# Fitting a minibinder to the rings, loops and charges of a CoA ligase

How could a small helical protein cover greasy aromatic rings while also satisfying the exposed backbone and charged side chains beside them? That was the problem posed by this site on 3-methylmercaptopropionyl-CoA ligase from Alphaproteobacteria, where any polar group buried by a binder would need a partner to replace water.

The target, possibly one domain of the enzyme: MYTLVITGGFNVYPKEIEDEIDAIPGVFESAVIGLPHKDFGEGVTAVVVRSKEAGVDEKTILAALDGRLAKFKLPKRVVFVDELPRNTMGKVQKNVLREHFADLYIPSARAS

The starting binder, 65 residues long: SEEEEYKFMQRLFNLGIMVANIEDLDISEKERNKKINKLLKKAEKKDPKVFKEFIKRDLKRNGLL

Predicted starting complex, target first:
Amino acid sequence: MYTLVITGGFNVYPKEIEDEIDAIPGVFESAVIGLPHKDFGEGVTAVVVRSKEAGVDEKTILAALDGRLAKFKLPKRVVFVDELPRNTMGKVQKNVLREHFADLYIPSARAS
Amino acid sequence: SEEEEYKFMQRLFNLGIMVANIEDLDISEKERNKKINKLLKKAEKKDPKVFKEFIKRDLKRNGLL
Repeated sequence: MYTLVITGGFNVYPKEIEDEIDAIPGVFESAVIGLPHKDFGEGVTAVVVRSKEAGVDEKTILAALDGRLAKFKLPKRVVFVDELPRNTMGKVQKNVLREHFADLYIPSARAS
Repeated sequence: SEEEEYKFMQRLFNLGIMVANIEDLDISEKERNKKINKLLKKAEKKDPKVFKEFIKRDLKRNGLL
């Protein structure tokens, strides 16, 4: 029987991507989440807040990451919001983001 | 092959993101562990090689290997 580490530490996975995104000129902050995907598993998604008046887009962010992260770590999509949702302690509420973007990788057409 | 290794690493990393999603939820420790265990059992059945490597890295990260 294996013992899963229950005290945490899995934030290293999204954090690695977030740190690289946050270093890109024009990015104020980011949150990396997994969203439901029609293929297998979840789609890795970067939710980005741009710096004031910055014009950075998805293509530019993905290109910047391609030289800094192994290709298998790259987000499938980058989406933009005006701000990240936070609780009173300042923690980014990723569940709110996951709910907001739940259909990102799901075809707009019917599927049942 | 190089394509297969890429896909293996992608699935491995994605599993880490999925566990991190659960770890981040504002739920009790008991509910969090239940959700993670359910996810890992699915991973073991569907992708045992990725599962074994994921567990190995988790143990190493925690100094158990």

Every structure and every change in binding described here was computed, not measured. Each design added mutations to the best binder so far, which we call the template.

## 1. Tyr6Ser, Asn14Thr and Met18Gly

We begin with a binder altered by Tyr6Ser, Asn14Thr and Met18Gly. Its predicted grip was greatly loosened, and the template stayed.

No reliable placement emerged. Binder Tyr6 had rested on target Lys71 and Phe72, Met18 on target Glu42, while Asn14 only grazed the surface. Lost packing and a helix-weakening glycine were both plausible causes.

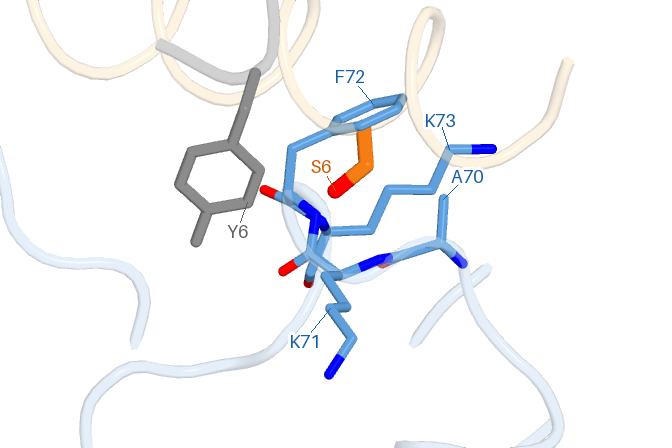
Tyr6Ser laid onto the earlier pose near target Lys71 and Phe72, with the old side chain gray, the new one orange and target residues blue. Only one of the repeated predictions is pictured each time, with dashes for its possible hydrogen bonds; some don't hold up in repeat predictions, and the text doesn't count them.

## 2. Tyr6Met, Glu23Asp and Arg32Leu

The Tyr6Met, Glu23Asp and Arg32Leu variant was predicted to be a far weaker binder than the template, and was dropped.

Again the pose was uncertain. Binder Arg32 had no stable contact to lose, but Glu23 had hydrogen-bonded to the target backbone from Gly8 through Asn11. Aspartate, one carbon shorter, may have failed to reach that loop, though the mutations were not separated.

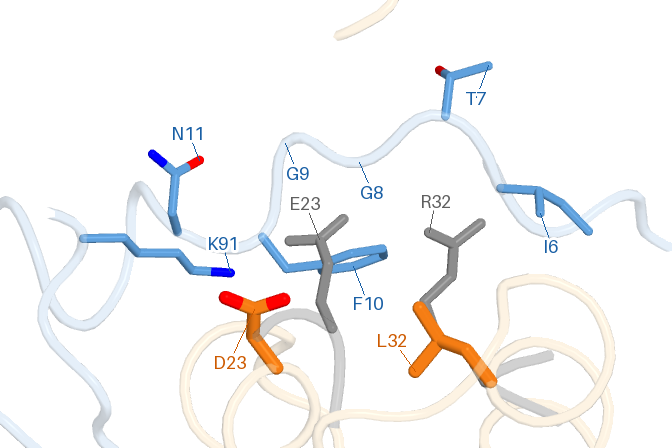
Glu23Asp and Arg32Leu laid onto the earlier pose, with target Gly8, Gly9, Phe10 and Asn11.

## 3. Met9Glu and Asn21Asp

Met9Glu and Asn21Asp yielded a binder predicted to grip more firmly, and it became the template.

Binder Glu9 lay against target Phe72, as methionine had. Asp21 kept the hydrogen bond to the backbone of target Gly34, gave up one to target Glu42, and formed a salt bridge with target Arg98. Adding a complementary charge without changing size was an attractive explanation, though either mutation could have contributed.

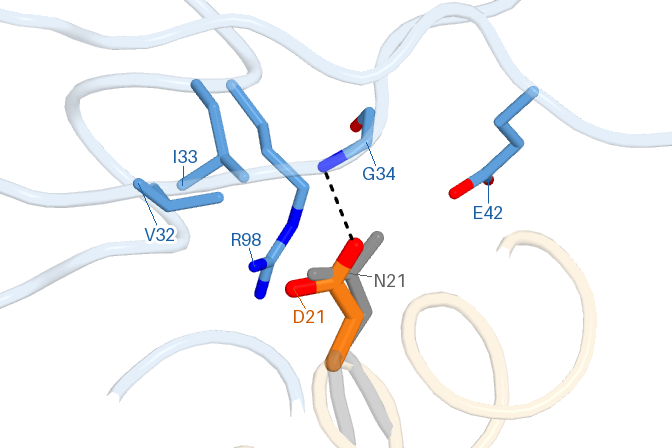
Asn21Asp with target Gly34, Glu42 and Arg98.

## 4. Ala20Tyr and Asp24Glu

Ala20Tyr and Asp24Glu, applied together, gave a much looser binder in the model, and neither was kept.

The complex could not be placed with confidence. Binder Ala20 had sat against target Phe10 and Pro14, where a tyrosine ring probably lacked room. Lengthening binder Asp24 may also have disturbed its pairing with target Lys91.

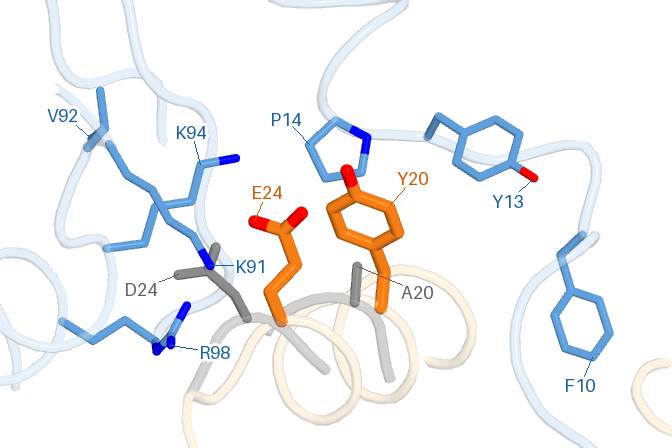
Ala20Tyr and Asp24Glu with target Phe10, Pro14, Lys91 and Lys94.

## 5. Asn14Phe, Ala20Ser and Asn62His

Computed against the template, Asn14Phe, Ala20Ser and Asn62His came out positive for binding, and all were carried forward.

Binder Asn14 had leaned on target Val44; phenylalanine also covered target Phe40, Gly41 and Gly43. Glycines leave backbone exposed for a flat ring to lie on. Binder Ser20 kept alanine's packing and, in this model, hydrogen-bonded to the backbone of target Phe10. In the third helix, His62 gained a hydrogen bond to target Thr7. The credit could not be divided.

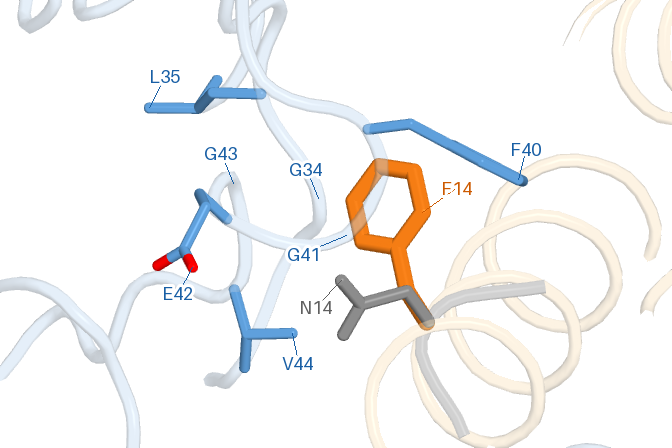
Asn14Phe with target Phe40, Gly41, Gly43 and Val44.

## 6. Lys42Leu and Lys46Glu

The binder was next altered by Lys42Leu and Lys46Glu. Its predicted grip tightened, making this the new template.

Both sat in the second helix. Binder Leu42 just brushed target Phe40, Glu46 lay against that ring as lysine had, and Ala43 now joined them. Meanwhile binder Asp26 lost a salt bridge to target Lys91. These modest shifts did not clearly explain the gain.

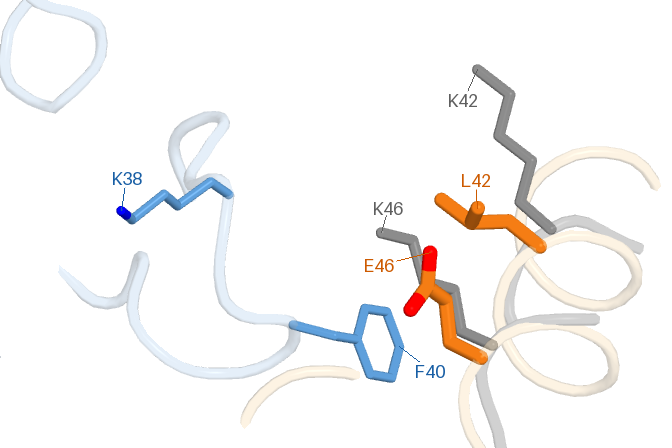
Lys46Glu and Lys42Leu with target Lys38 and Phe40.

## 7. Tyr6Thr and Phe14Tyr

The Tyr6Thr and Phe14Tyr variant was about equal to the template in predicted binding, and did not replace it.

Binder Thr6 still touched target Phe72 but no longer Lys71, and Tyr14 covered the same patch as phenylalanine. Apparently position 14 could accept a hydroxyl and position 6 did not need a ring, which pointed toward the other mutations in designs 1 and 2.

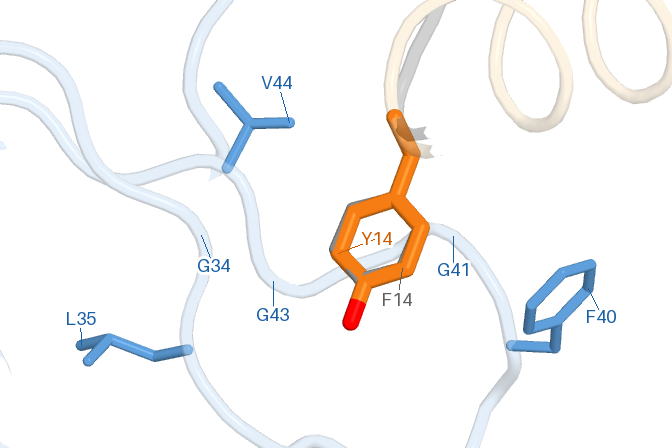
Phe14Tyr with target Phe40, Gly41, Gly43 and Val44.

## 8. Tyr6Glu, Gly16Arg and Asp21Glu

Tyr6Glu, Gly16Arg and Asp21Glu yielded a binder expected to grip about as firmly as the template, which was retained.

Binder Glu6 hydrogen-bonded to the backbone of target Phe72. Arg16 lay across target Phe10 and Tyr13, which glycine had hardly reached. Glu21 preserved the bonds to target Gly34 and Arg98, suggesting that either acid fitted. Binder Lys7, however, lost its salt bridge to target Glu42, so gains and losses may have cancelled.

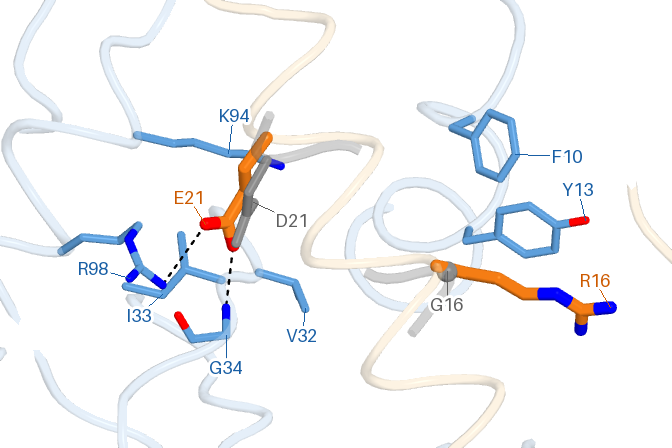
Asp21Glu and Gly16Arg with target Phe10, Tyr13, Gly34 and Arg98.

## 9. Gly16Pro and Glu44Lys

Applying Gly16Pro and Glu44Lys gave a looser binder in the prediction, so the template stood.

Binder Pro16 reached target Phe10 and Tyr13, but proline has no amide hydrogen to donate and may have distorted the main binding helix. In the second helix, Lys44 lost the hydrogen bond and packing that glutamate had made with target Tyr2. Either could have been costly.

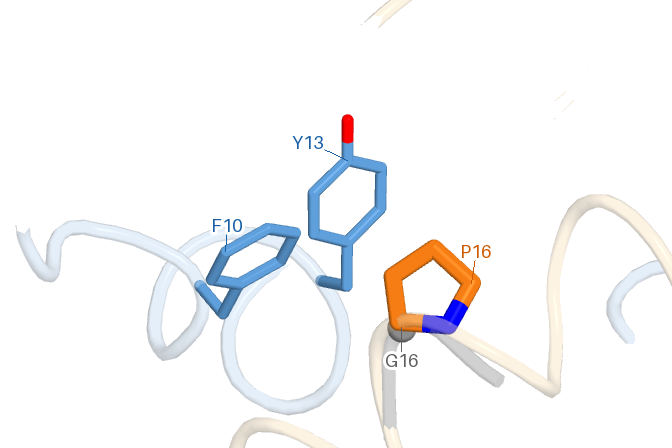
Gly16Pro with target Phe10 and Tyr13.

## 10. Phe14Val, Asn33Leu and Leu40Ile

For Phe14Val, Asn33Leu and Leu40Ile, the computed outcome was negative for binding, and we kept the template.

Binder Val14 held on to target Gly41 and Val44 but no longer reached Phe40 or Gly43, presumably being too small to span the patch. Binder Ile40 also drew away from target Ile6, a possible further cost. Position 33 made no lasting contact before or after.

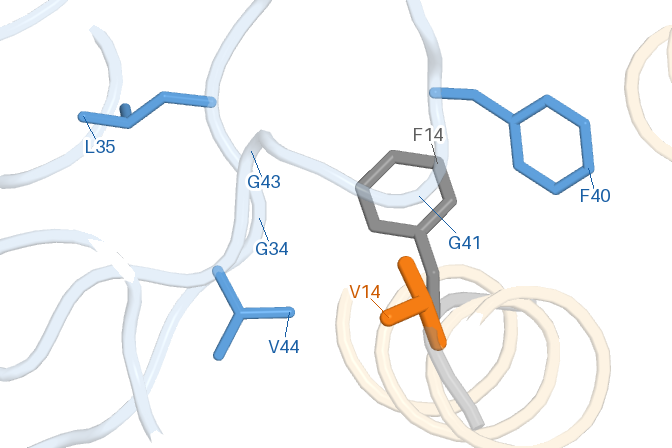
Phe14Val with target Phe40, Gly41, Gly43 and Val44.

## 11. Lys7Trp and Ser20Glu

Here the binder was altered by Lys7Trp and Ser20Glu. Its modelled grip weakened sharply, and the design was set aside.

There was no dependable pose to inspect. Tryptophan could not reproduce the salt bridge from binder Lys7 to target Glu42. Glutamate at binder position 20 would have pushed bulk and charge against target Phe10 and Pro14, recalling the suspected crowding by tyrosine.

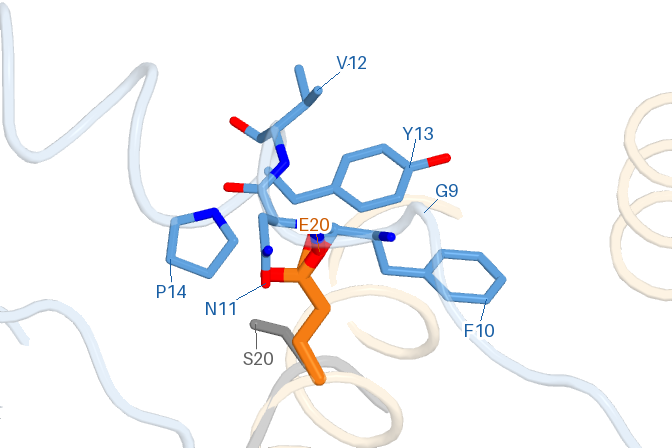
Ser20Glu with target Phe10, Asn11 and Pro14.

## 12. Ile17Thr, Asp21Asn and Glu23Lys

The Ile17Thr, Asp21Asn and Glu23Lys variant was computed to bind far more weakly than the template, and was discarded.

It too lacked a credible pose. Binder Ile17 had nestled among target Tyr13, Pro14 and Ile33, a greasy setting for threonine. Asn21 removed the charge facing target Arg98, although the starting binder had docked with asparagine there. Lys23 could not accept hydrogen bonds from the target backbone, as glutamate presumably had.

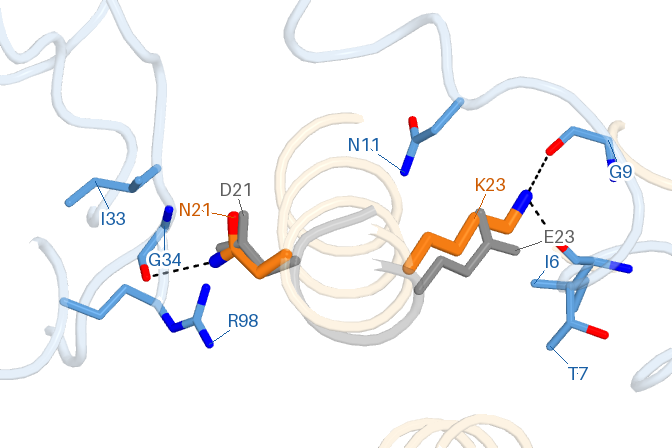
Glu23Lys and Asp21Asn with target Gly9, Asn11, Gly34 and Arg98.

## 13. Phe14Trp, Asp24Val and Arg61Gly

Phe14Trp, Asp24Val and Arg61Gly yielded a binder predicted to grip much less firmly, leaving the template in place.

Binder Trp14 covered the same target residues as phenylalanine, so the clearer losses lay elsewhere. Val24 still touched target Lys91 but lost both the salt bridge and the backbone hydrogen bond. Gly61 gave up arginine's bond to the backbone of target Gly8 and its packing on target Phe10. Those polar links probably mattered, though strain from tryptophan remained possible.

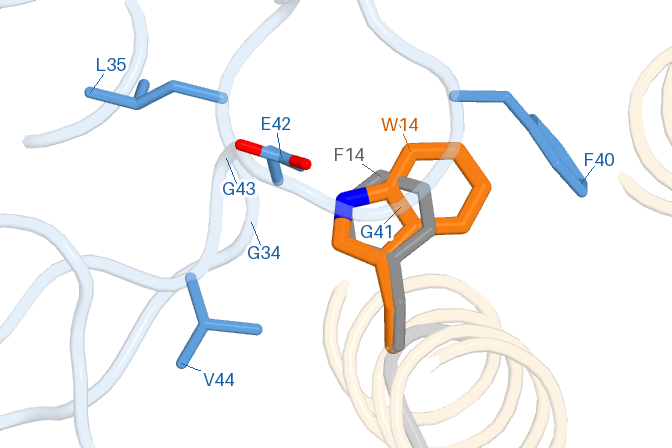
Phe14Trp with target Phe40, Gly41, Gly43 and Val44.

## 14. Ser20Asp and Glu44Lys

Ser20Asp and Glu44Lys, applied to the template, produced a far looser binder by prediction, and were not adopted.

Binder Lys44 again lost target Tyr2. Asp20 kept its packing and gained a hydrogen bond to the backbone of target Asn11, but nearby binder Glu23 let go of target Gly8. Perhaps the two acids competed for the same loop. The loss exceeded that of design 9, which shared Glu44Lys, casting suspicion on Asp20.

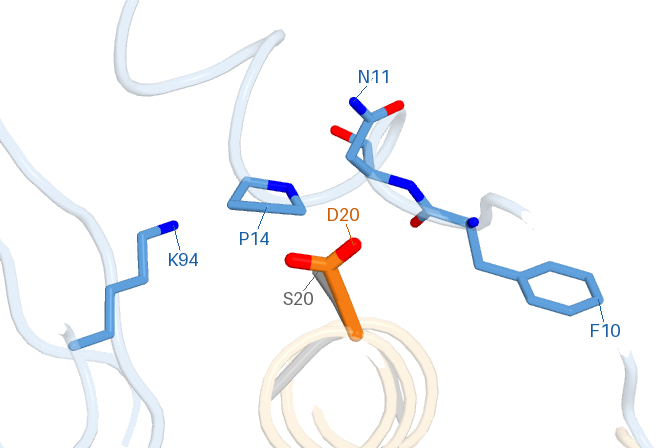
Ser20Asp with target Phe10, Asn11 and Pro14.

## 15. Leu25Lys and Glu46Asp

Computed against the template, Leu25Lys and Glu46Asp were strongly negative for binding, and neither went forward.

Binder Leu25, in the loop after the first helix, had rested on target Asn95. Lysine instead brought a positive charge near target Arg98, likely causing repulsion. Binder Asp46 also lost target Phe40, which the longer lysine and glutamate had both reached.

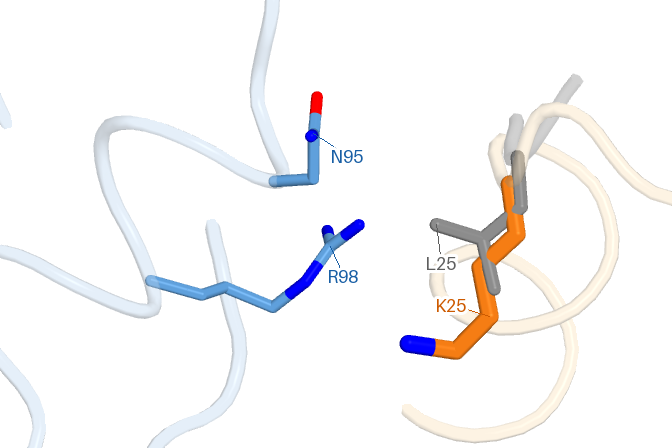
Leu25Lys with target Asn95 and Arg98.

## 16. Phe13Leu, Gly16Phe and Glu46Gln

The binder was altered by Phe13Leu, Gly16Phe and Glu46Gln. Its predicted grip stayed about the same, and so the template was unchanged.

Binder Leu13 kept target Tyr13, Phe72 and Lys73 but lost target Ile17. Binder Phe16 added packing on target Phe10 and Tyr13, perhaps compensating. Gln46 still met target Phe40, suggesting that this contact depended on length more than charge.

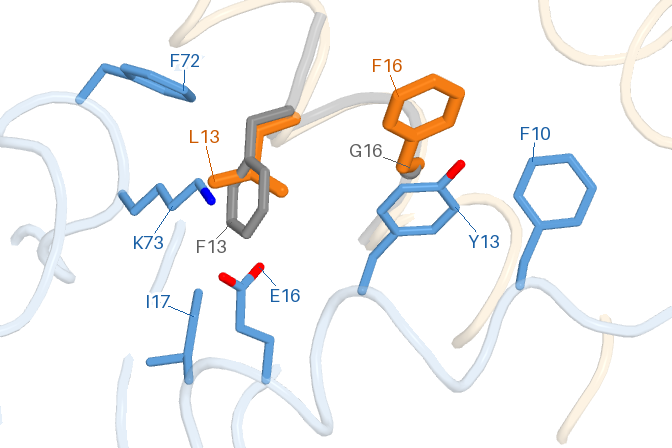
Phe13Leu and Gly16Phe with target Phe10, Tyr13, Ile17 and Phe72.

## What this target wanted

The best binder was design 6, carrying Met9Glu, Asn14Phe, Ala20Ser, Asn21Asp, Lys42Leu, Lys46Glu and Asn62His. It had a confidently modelled interface and was predicted to bind far better than the start.

Its sequence: SEEEEYKFEQRLFFLGIMVSDIEDLDISEKERNKKINKLLKLAEKEDPKVFKEFIKRDLKRHGLL

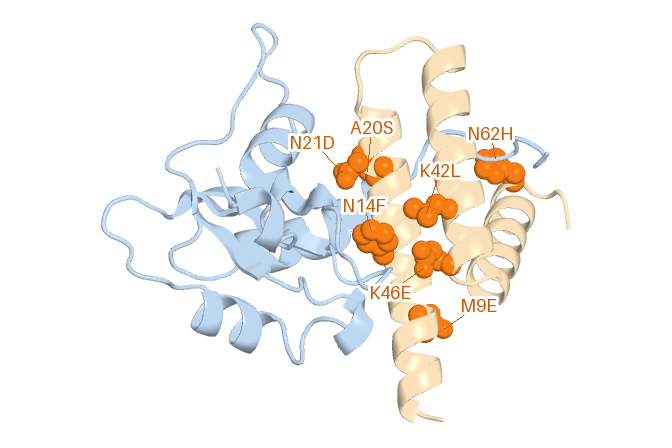
The final complex, with the target pale blue, the binder pale orange and side chains that differ from the start as orange spheres.

Because mutations came in groups, the lessons for single positions were inferences. The binder's first helix carried most of the interface. There the predictions favored hydrophobic side chains at 13 and 17 against target Tyr13 and its neighbors, phenylalanine or tyrosine at 14 over the target loop from Phe40 to Val44, and alanine or serine at 20.

Toward the end of that helix they favored acids: aspartate or glutamate at binder position 21 for target Arg98, Glu23 for the backbone around target Gly8, and Asp24 for target Lys91. Support came from binder Lys7 on target Glu42, Glu44 on target Tyr2, a long side chain at 46 on target Phe40, and Arg61 and His62 on target Gly8 and Thr7.

Binder positions 6 and 16 accepted varied side chains. The predictions argued against proline at 16, a small side chain at 14, bulk or charge at 20, shortening or reversing the acid at 23, and positive charge near target Arg98.